Nanobody variants against molybdopterin converting factor subunit 2

The target was subunit 2 of the molybdopterin converting factor from Thermoplasmatales: MIEFTNDKINKDKIIDSLRSGMAGAIVTFSGTVRSFDETSDNIRALYYEAYIDMAESIIRGIIDDAKSRYNIIDASVSQRLGIIPVGDESIYIAVSAPHRNDAFDACRFIIDRIKTEPPIWKKEIYNDSELWKSDFK

The starting binder was a nanobody of 119 residues: QVQLQESGGGLVQAGGSLRLSCAASGFVESINTMGWYRQAPGKEREFVAAIIRQGNTYYADSVKGRFTISRDNAKNTVYLQMNSLKPEDTAVYYCAAVIFGSSYGGIYWGQGTQVTVSS

Predicted complex (target, then binder):
């Protein structure tokens, strides 16, 4: 399952979608918004945008590549868009597999590629409402 | 600041082939992803194929195995090789370029090139 949502990520829904009697492991990754980065120490939120149909197609390709390399049952990706306050999840990934090593390896593979390949990007929001508005164009 | 020019469209019989080209100009160093969309009359624009800076390629299910996207970095040009064409491939094909970044990131479009596949 690949989801883009403006709402808080529903992690229980995602894990439920991966239930299988064949799964010996589910590995998850939560990407959370930090209050700092390499250039800034006072981030209040991130604003995420995507070109959803292209992003979905690319993420599906990443999952298919993971399935060809690792013995996994299924994978789910949920990307939150819009304004995401510090502490909330921006992305949630879950991978089910018969064995834990494949689940870990595939989860790592998927997040590493999602960070660089699909057209998903973010802007930083500070305690300046004027800058905040112009960054959303 | 990025301009895209498509070429190679035309009329072809079902089962035939066409090769589309899209040349990018302007601030091309910032382009992360190039790709193709298409729009048939009365339908929404749909994703066809993309190639990212790292070279990986991605395709819509409807074109997998028939279409191939490729890139010539020296010419800042992407190509779409379309084989085994079907009447349902008839559409205006648009080149797209995606720039990651600050306030002026986004997607840039070409003018489109018509592809018509006759039965």
């Amino acid at each position: 399952m690949i989801e883009f949502t403006n709402d808080k990520i529903n992690k229980d829904k995602i894990i439920d979608s991966l239930r299988s009697g064949m799964a010996g492991a589910i590995v998850t990754f939560s990407g959370t918004v930090r209050s700092f980065d390499e250039t800034s120490d006072n981030i209040r939120a991130l604003y995420y945008e995507a070109y959803i149909d292209m992003a979905e197609s690319i993420i599906r390709g990443i999952i298919d590549d993971a399935k060809s390399r690792y013995n996994i049952i299924d994978a789910s990706v949920s990307q939150r868009l819009g304004i995401i306050p510090v502490g909330d999840e921006s992305i949630y990934i879950a991978v089910s597999a018969p064995h834990r090593n494949d689940a870990f390896d595939a989860c790592r593979f998927i997040i590493d590629r999602i960070k660089t390949e699909p057209p998903i990007w973010k802007k930083e929001i500070y305690n300046d409402s004027e800058l905040w508005k112009s960054d959303f164009k | 600041q990025v301009q895209l020019q498509e070429s190679g469209g035309g009329l072809v019989q079902a089962g035939g082939s066409l090769r589309l080209s899209c040349a990018a100009s302007g601030f091309v160093e910032s382009i992360n992803t190039m790709g193709w969309y298409r729009q048939a009359p009365g339908k929404e624009r749909e994703f066809v194929a993309a190639i990212i800076r790292q070279g990986n390629t991605y395709y819509a299910d409807s074109v997998k195995g028939r279409f191939t996207i490729s890139r010539d970095n020296a010419k800042n040009t992407v190509y779409l090789q379309m084989n085994s064409l079907k009447p349902e491939d008839t559409a205006v094909y648009y080149c797209a370029a995606v720039i990651f970044g600050s306030s002026y990131g986004g997607i840039y479009w070409g003018q489109g090139t018509q592809v018509t596949v006759s039965s």

The site combined a helical surface, including target Met54, Ser57, Ile58, Gly61 and Arg113, with loop residues Tyr51 and Glu117 to Pro119 and a strand bearing Trp121 and Lys122. The nanobody's CDR2 met Ile58, Gly61, Arg113 and Glu117, its CDR3 reached Tyr51, Met54, Pro119 and Trp121, and its CDR1 and framework rested around Met54 and Ser57. Numbering is sequential along each chain and follows no antibody scheme.

Every structure here, like every gain, loss or tie, is a computational estimate rather than a measurement. Each trial was made on the best design so far, the template, which at first was the starting nanobody.

The first trial changed binder tyrosine 58 to arginine. This CDR2 tyrosine lay against target Ile58 and Gly61 and hydrogen bonded to Arg113 and Glu117. With arginine in the sequence, predicted affinity was far lower, and no reliable pose emerged. Arginine might have paired with Glu117, but it gave up the ring and brought a positive charge toward Arg113, either of which could explain the loss.

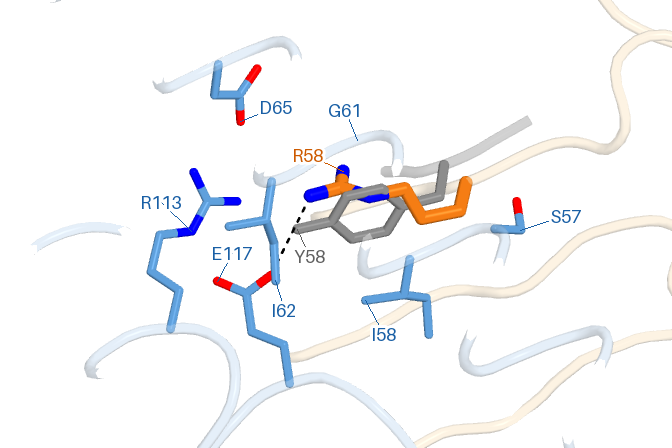
Tyrosine 58 to arginine near target Ile58, Arg113 and Glu117, with the old side chain in gray, the new one in orange and target residues in blue. Here and below, any dashes link polar atoms that lie close in one sampled model; the description keeps to bonds found in a majority of the models.

The second trial changed phenylalanine 100 to tyrosine in CDR3, where the ring had rested on target Pro119 and Trp121. The target was predicted to be held about as tightly, so the template stayed. The tyrosine instead contacted target Phe136 and Lys137 and hydrogen bonded to the Lys137 backbone, apparently trading one set of contacts for another of similar worth.

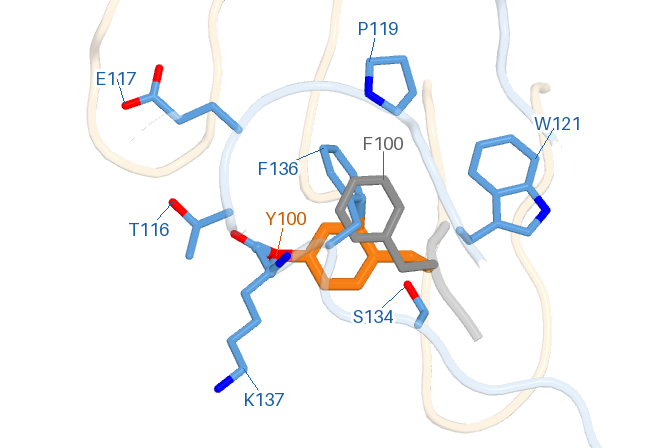
Phenylalanine 100 to tyrosine, with target Pro119, Trp121, Phe136 and Lys137.

The third trial combined tyrosine 58 to methionine with phenylalanine 100 to leucine, replacing the rings that lay on target Ile58 and Pro119, respectively. The computed association was strongly disfavored relative to the template. The variant could not be placed with confidence. Methionine cannot reproduce the hydrogen bonds of a tyrosine hydroxyl, a plausible cause, though the two changes were not separated.

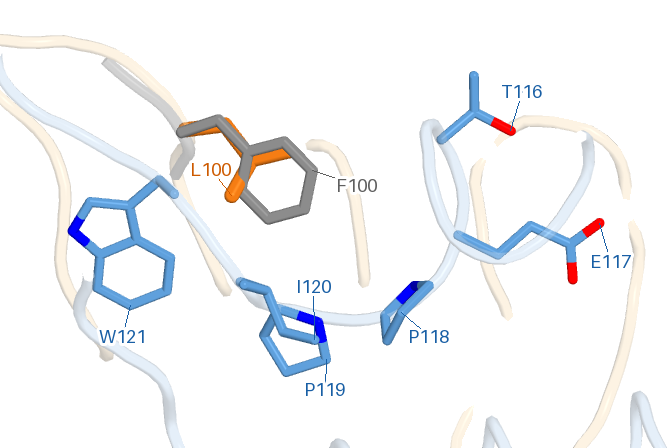
Phenylalanine 100 to leucine, laid onto the template's pose beside target Pro119 and Trp121.

The fourth trial changed tyrosine 58 to tryptophan and valine 98 to isoleucine, the latter at a CDR3 position touching target Met54. Against the template, the pair sharply lowered predicted affinity and left the pose uncertain. Tryptophan is aromatic but bulkier and lacks the hydroxyl, while isoleucine adds a carbon next to Met54, so either might have spoiled a close fit.

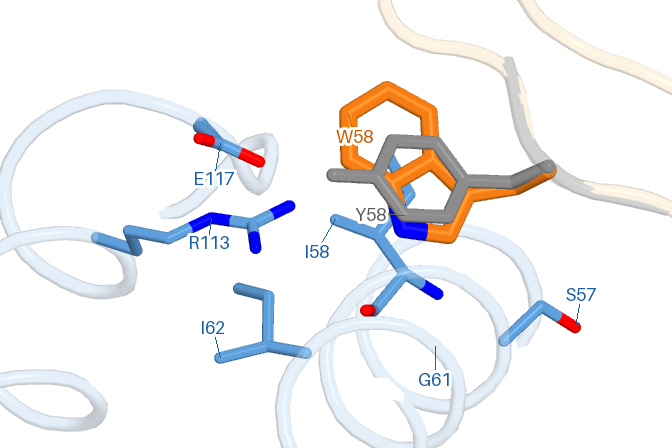
Tyrosine 58 to tryptophan, laid onto the template's pose near target Ile58, Gly61, Arg113 and Glu117.

The fifth trial paired glutamine 54 to leucine, at a CDR2 position that only grazed target Thr116, with tyrosine 58 to arginine. In the model, this seemed to strongly disfavor complex formation, and there was no dependable pose. The arginine had done similar damage alone, so little could be learned about the leucine.

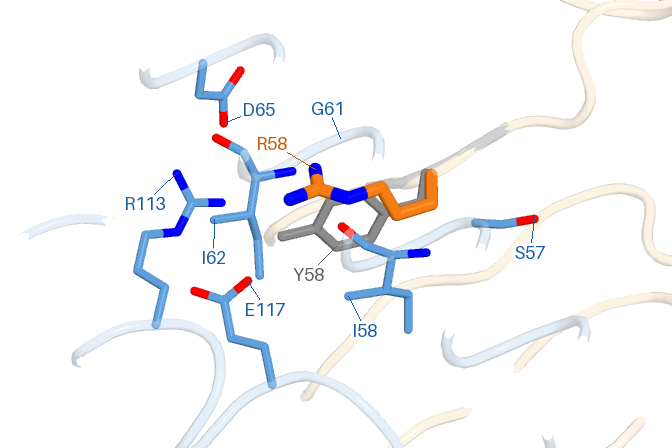
Tyrosine 58 to arginine, laid onto the template's pose near target Ile58, Asp65, Arg113 and Glu117.

The sixth trial changed asparagine 56 to isoleucine in CDR2, at the fringe of target Arg113 and Glu117. Once isoleucine was in place, expected affinity was lower. No trustworthy pose was available to show why, but a branched hydrocarbon is probably a poorer neighbor for two charged side chains than a small polar amide.

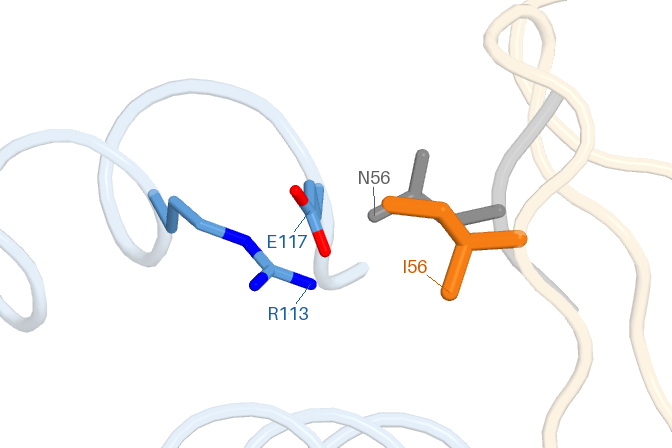
Asparagine 56 to isoleucine, with target Arg113 and Glu117.

The seventh trial changed asparagine 32 to proline in CDR1, asparagine 56 to phenylalanine, phenylalanine 100 to serine and glycine 106 to serine. Binder Phe100 had covered target Pro119 and Trp121, while the others made only glancing contact with Arg113, Glu117 or Trp121. The target was predicted to be held far more weakly, with no convincing pose. Lost hydrophobic packing at position 100, a nonpolar ring at 56 and altered loop flexibility were all possible causes.

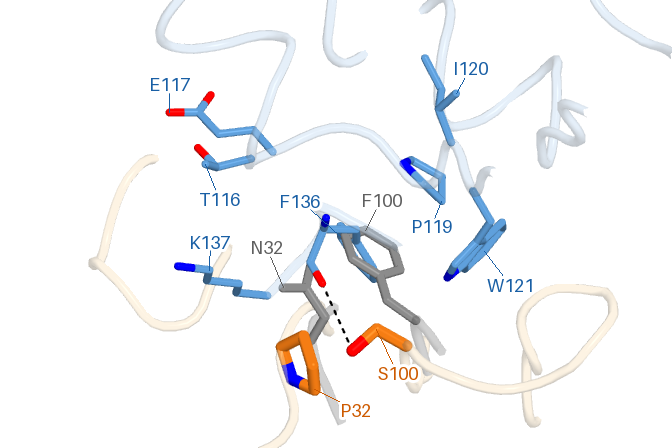
Phenylalanine 100 to serine and asparagine 32 to proline, with target Glu117, Pro119 and Trp121.

The eighth trial changed phenylalanine 100 to tryptophan and isoleucine 107 to tryptophan. These CDR3 residues had rested on the target's Pro119 and Trp121 patch and on its Tyr51, respectively. For this binder, the modelled association was heavily disfavored, and its placement was unresolved. Two large indoles may have been more than these surfaces could accommodate.

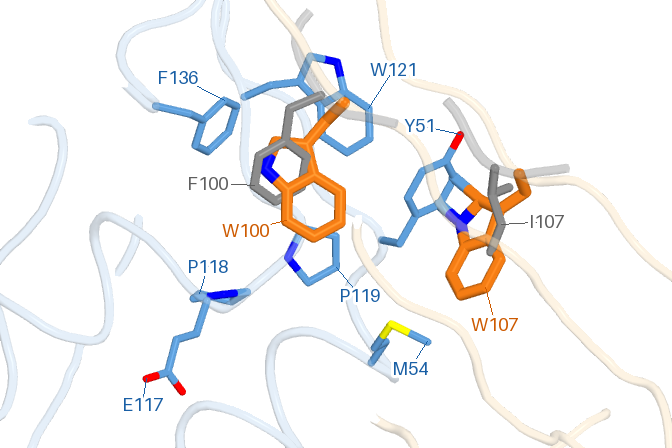
Phenylalanine 100 and isoleucine 107 to tryptophan, with target Tyr51, Met54, Pro119 and Trp121.

The ninth trial changed serine 102 to glutamate, at a CDR3 position with no persistent target contact. This greatly raised predicted affinity, and the variant became the template. The backbone of Glu102 now hydrogen bonded to the backbone of target Lys122. Binder Phe47 gained contact with target Asp53 and binder Val98 with target Tyr51, while Phe100 lost its packing against Trp121. Because the new bond used main-chain atoms, the benefit may have come from how the loop settled against the strand, more than from any pairing of charges.

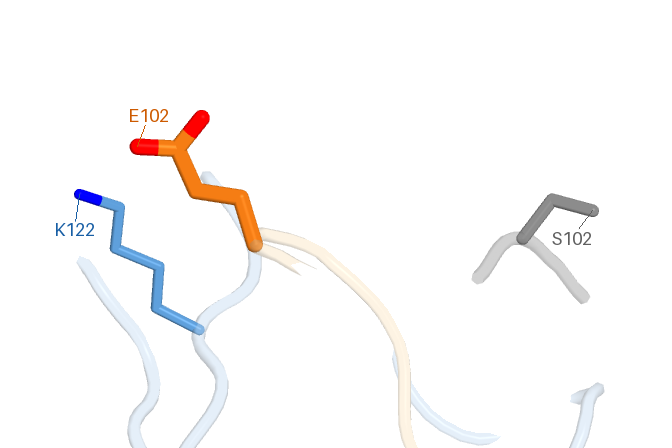
Serine 102 to glutamate beside target Lys122, with the earlier binder laid onto the new pose.

The tenth trial changed tyrosine 58 to histidine, glycines 105 and 106 to aspartate, and isoleucine 107 to valine. Tyr58 still bridged target Arg113 and Glu117, the glycines brushed target Tyr51, and Ile107 held Tyr51 through packing and a backbone hydrogen bond. Relative to the new template, the set was predicted to strongly disfavor complex formation, and no firm pose resulted. Histidine may have fallen short of the tyrosine's partners, and adjacent aspartates may have strained CDR3.

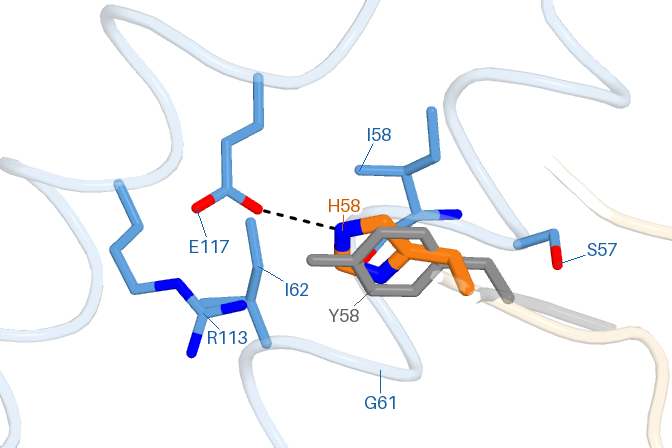
Tyrosine 58 to histidine, with target Ile58, Gly61, Arg113 and Glu117.

The eleventh trial changed asparagine 56 to aspartate, putting a charge where the amide had skimmed target Arg113 and Glu117. With aspartate there, computed affinity was far lower. It formed a salt bridge with Arg113 but also sat close to the like charge of Glu117. Contacts shifted elsewhere too: binder Thr33 left target Met54 for the Glu117 backbone, and binder Glu102 lost its bond to Lys122. Repulsion and this rearrangement probably outweighed the salt bridge.

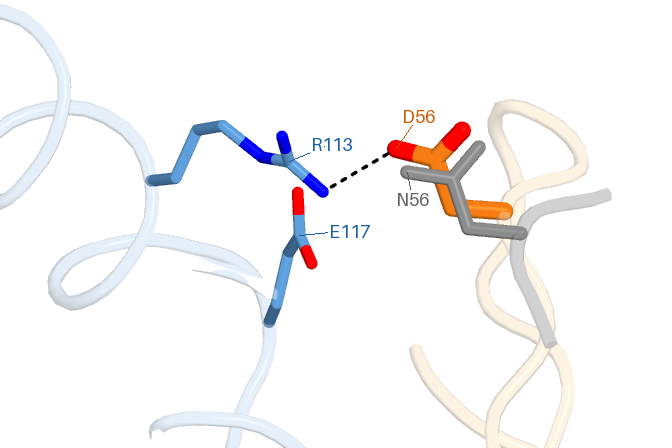
Asparagine 56 to aspartate, with target Arg113 and Glu117.

The twelfth trial changed glycine 101 to isoleucine in CDR3, where the glycine had lightly touched target Ile120 and Trp121. The target was expected to be held more weakly. The isoleucine found no steady partner, and although binder Phe100 regained Trp121, it lost Pro118, Val98 lost Tyr51, and the backbone bond to Lys122 disappeared. A bulky branched residue may have pulled the loop out of register with the strand.

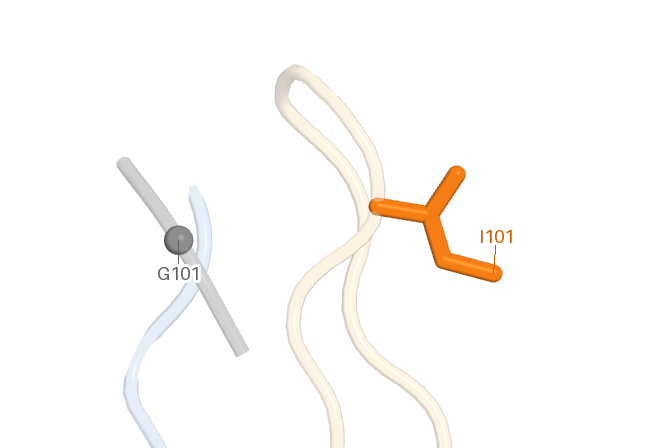
Glycine 101 to isoleucine, with the earlier binder laid onto the new pose and no target residue near enough to draw.

The thirteenth trial changed glutamate 102 back to serine and glycine 106 to isoleucine. The glutamate had carried the backbone bond to target Lys122, and the glycine had grazed Tyr51. The predicted association was favored over the template, and both changes were carried forward. Serine kept the bond, which therefore did not require glutamate. This variant differed from the start only by Ile106, pointing to that residue as useful. It still only grazed Tyr51, so its contacts did not explain the gain, though it may have restrained the loop.

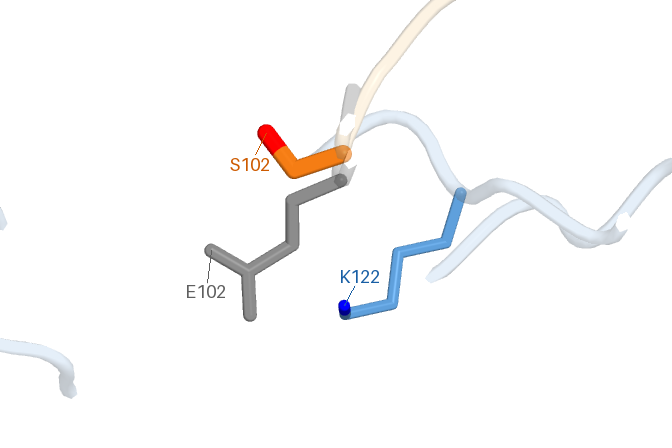
Glutamate 102 to serine, with target Lys122.

The fourteenth trial changed threonine 33 to isoleucine in CDR1, isoleucine 52 to valine in CDR2, phenylalanine 100 to leucine and glycine 101 to serine. Thr33 had lain on target Met54, Ile52 on Glu117, and Phe100 on Pro118 and Pro119, with Gly101 just reaching Ile120 and Trp121. Together the changes raised predicted affinity, giving a new template.

Ile33 now spanned target Met54, Ile58 and Pro119, Val52 kept Glu117, Leu100 covered Pro119 and Trp121, and Ser101 stayed marginal. Binder Asn56 gained a hydrogen bond to Glu117 and Tyr58 reached target Ile62, while Phe47 lost contact with Met54. Fuller hydrophobic packing at position 33 is an attractive explanation, but none of these changes was tested alone.

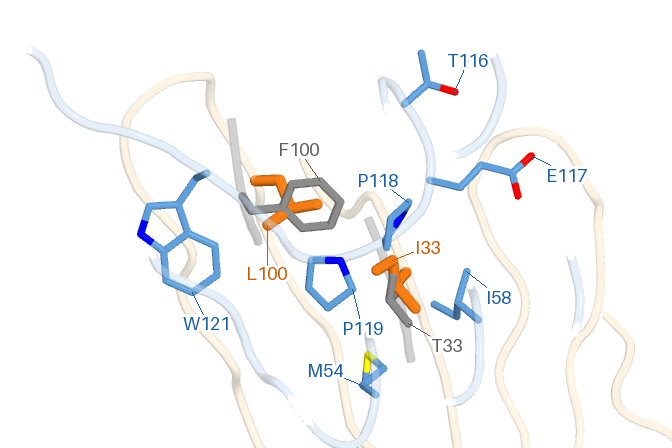
Phenylalanine 100 to leucine and threonine 33 to isoleucine, with target Met54, Ile58, Pro119 and Trp121.

The fifteenth trial changed valine 52 to threonine, leucine 100 to glycine, serine 103 to aspartate and isoleucine 107 to arginine. Val52 had contacted target Glu117, Leu100 Pro119 and Trp121, and Ile107 Tyr51, while Ser103 lay loosely along Trp121 to Lys123. In the model, complex formation seemed strongly disfavored, and the binder had no reliable placement. Removing three hydrophobic side chains from the interface at once was the likely cost.

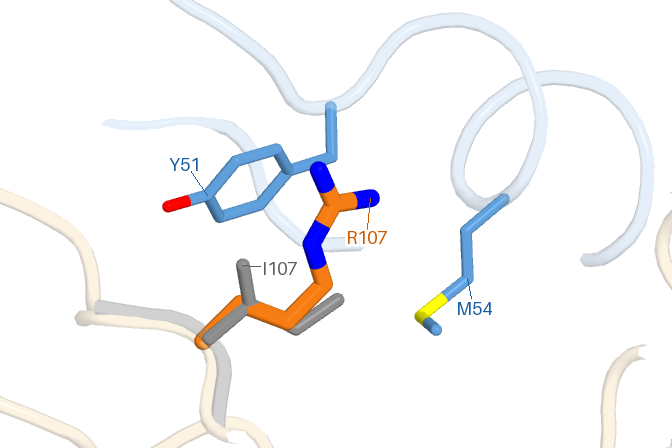
Isoleucine 107 to arginine, laid onto the template's pose beside target Tyr51 and Met54.

The sixteenth trial changed glutamine 54 to glycine, threonine 57 to alanine, serine 103 to glutamate and isoleucine 106 to proline. Thr57 had no lasting target contact, and the rest were peripheral, Gln54 by target Thr116 and Glu117, Ser103 by the strand and Ile106 by Tyr51. With the template as baseline, the set lowered computed affinity. Yet Glu103 made a backbone hydrogen bond to Trp121, and binder Val98 and Tyr104 picked up target Trp121 and Glu49. The contacts did not account for the loss, though glycine and proline may have altered the loops' preferred shapes.

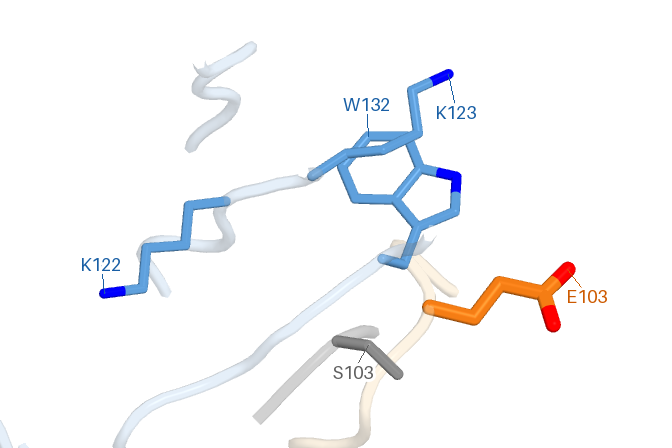
Serine 103 to glutamate, with target Lys122, Lys123 and Trp132.

The best design overall came from the fourteenth trial and was predicted to bind far better than the start. It carried Ile33, Val52, Leu100, Ser101 and Ile106 as its changes: QVQLQESGGGLVQAGGSLRLSCAASGFVESINIMGWYRQAPGKEREFVAAIVRQGNTYYADSVKGRFTISRDNAKNTVYLQMNSLKPEDTAVYYCAAVILSSSYGIIYWGQGTQVTVSS

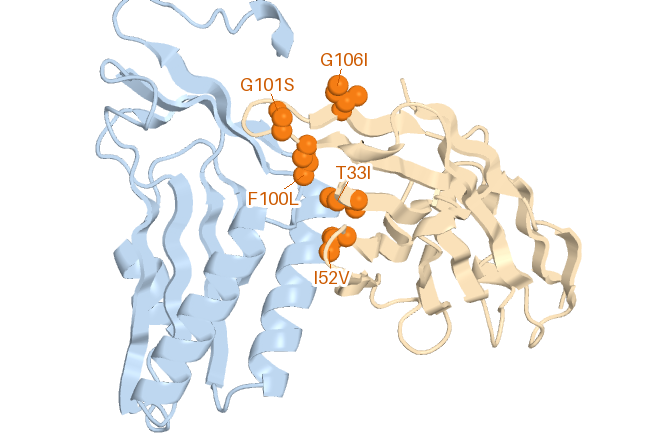
The final complex, with the target in pale blue, the binder in pale orange and the side chains that differ from the start as orange spheres.

For this target, the predictions favor a tyrosine at binder position 58, its ring on target Ile58, Gly61 and Ile62 and its hydroxyl available to Arg113 and Glu117, with a neutral asparagine nearby at 56. They favor medium-sized hydrophobic side chains across the rest of the site: Ile33 and Val98 around target Met54, Val52 against Glu117, Leu100 on Pro119 and Trp121, and Ile107 on Tyr51. CDR3 did best with isoleucine at 106 and its backbone bonded to target Lys122 and Tyr51. In the final model, framework Tyr37, Phe47 and Lys64 added contacts with target Asp53, Ser57 and Asp64, respectively.

The predictions argue against replacing Tyr58, against isoleucine or aspartate at 56, and against isoleucine at 101. With less certainty, since those changes came in groups, they also discourage a very small residue at 100, tryptophans at both 100 and 107, and charged residues from 105 to 107.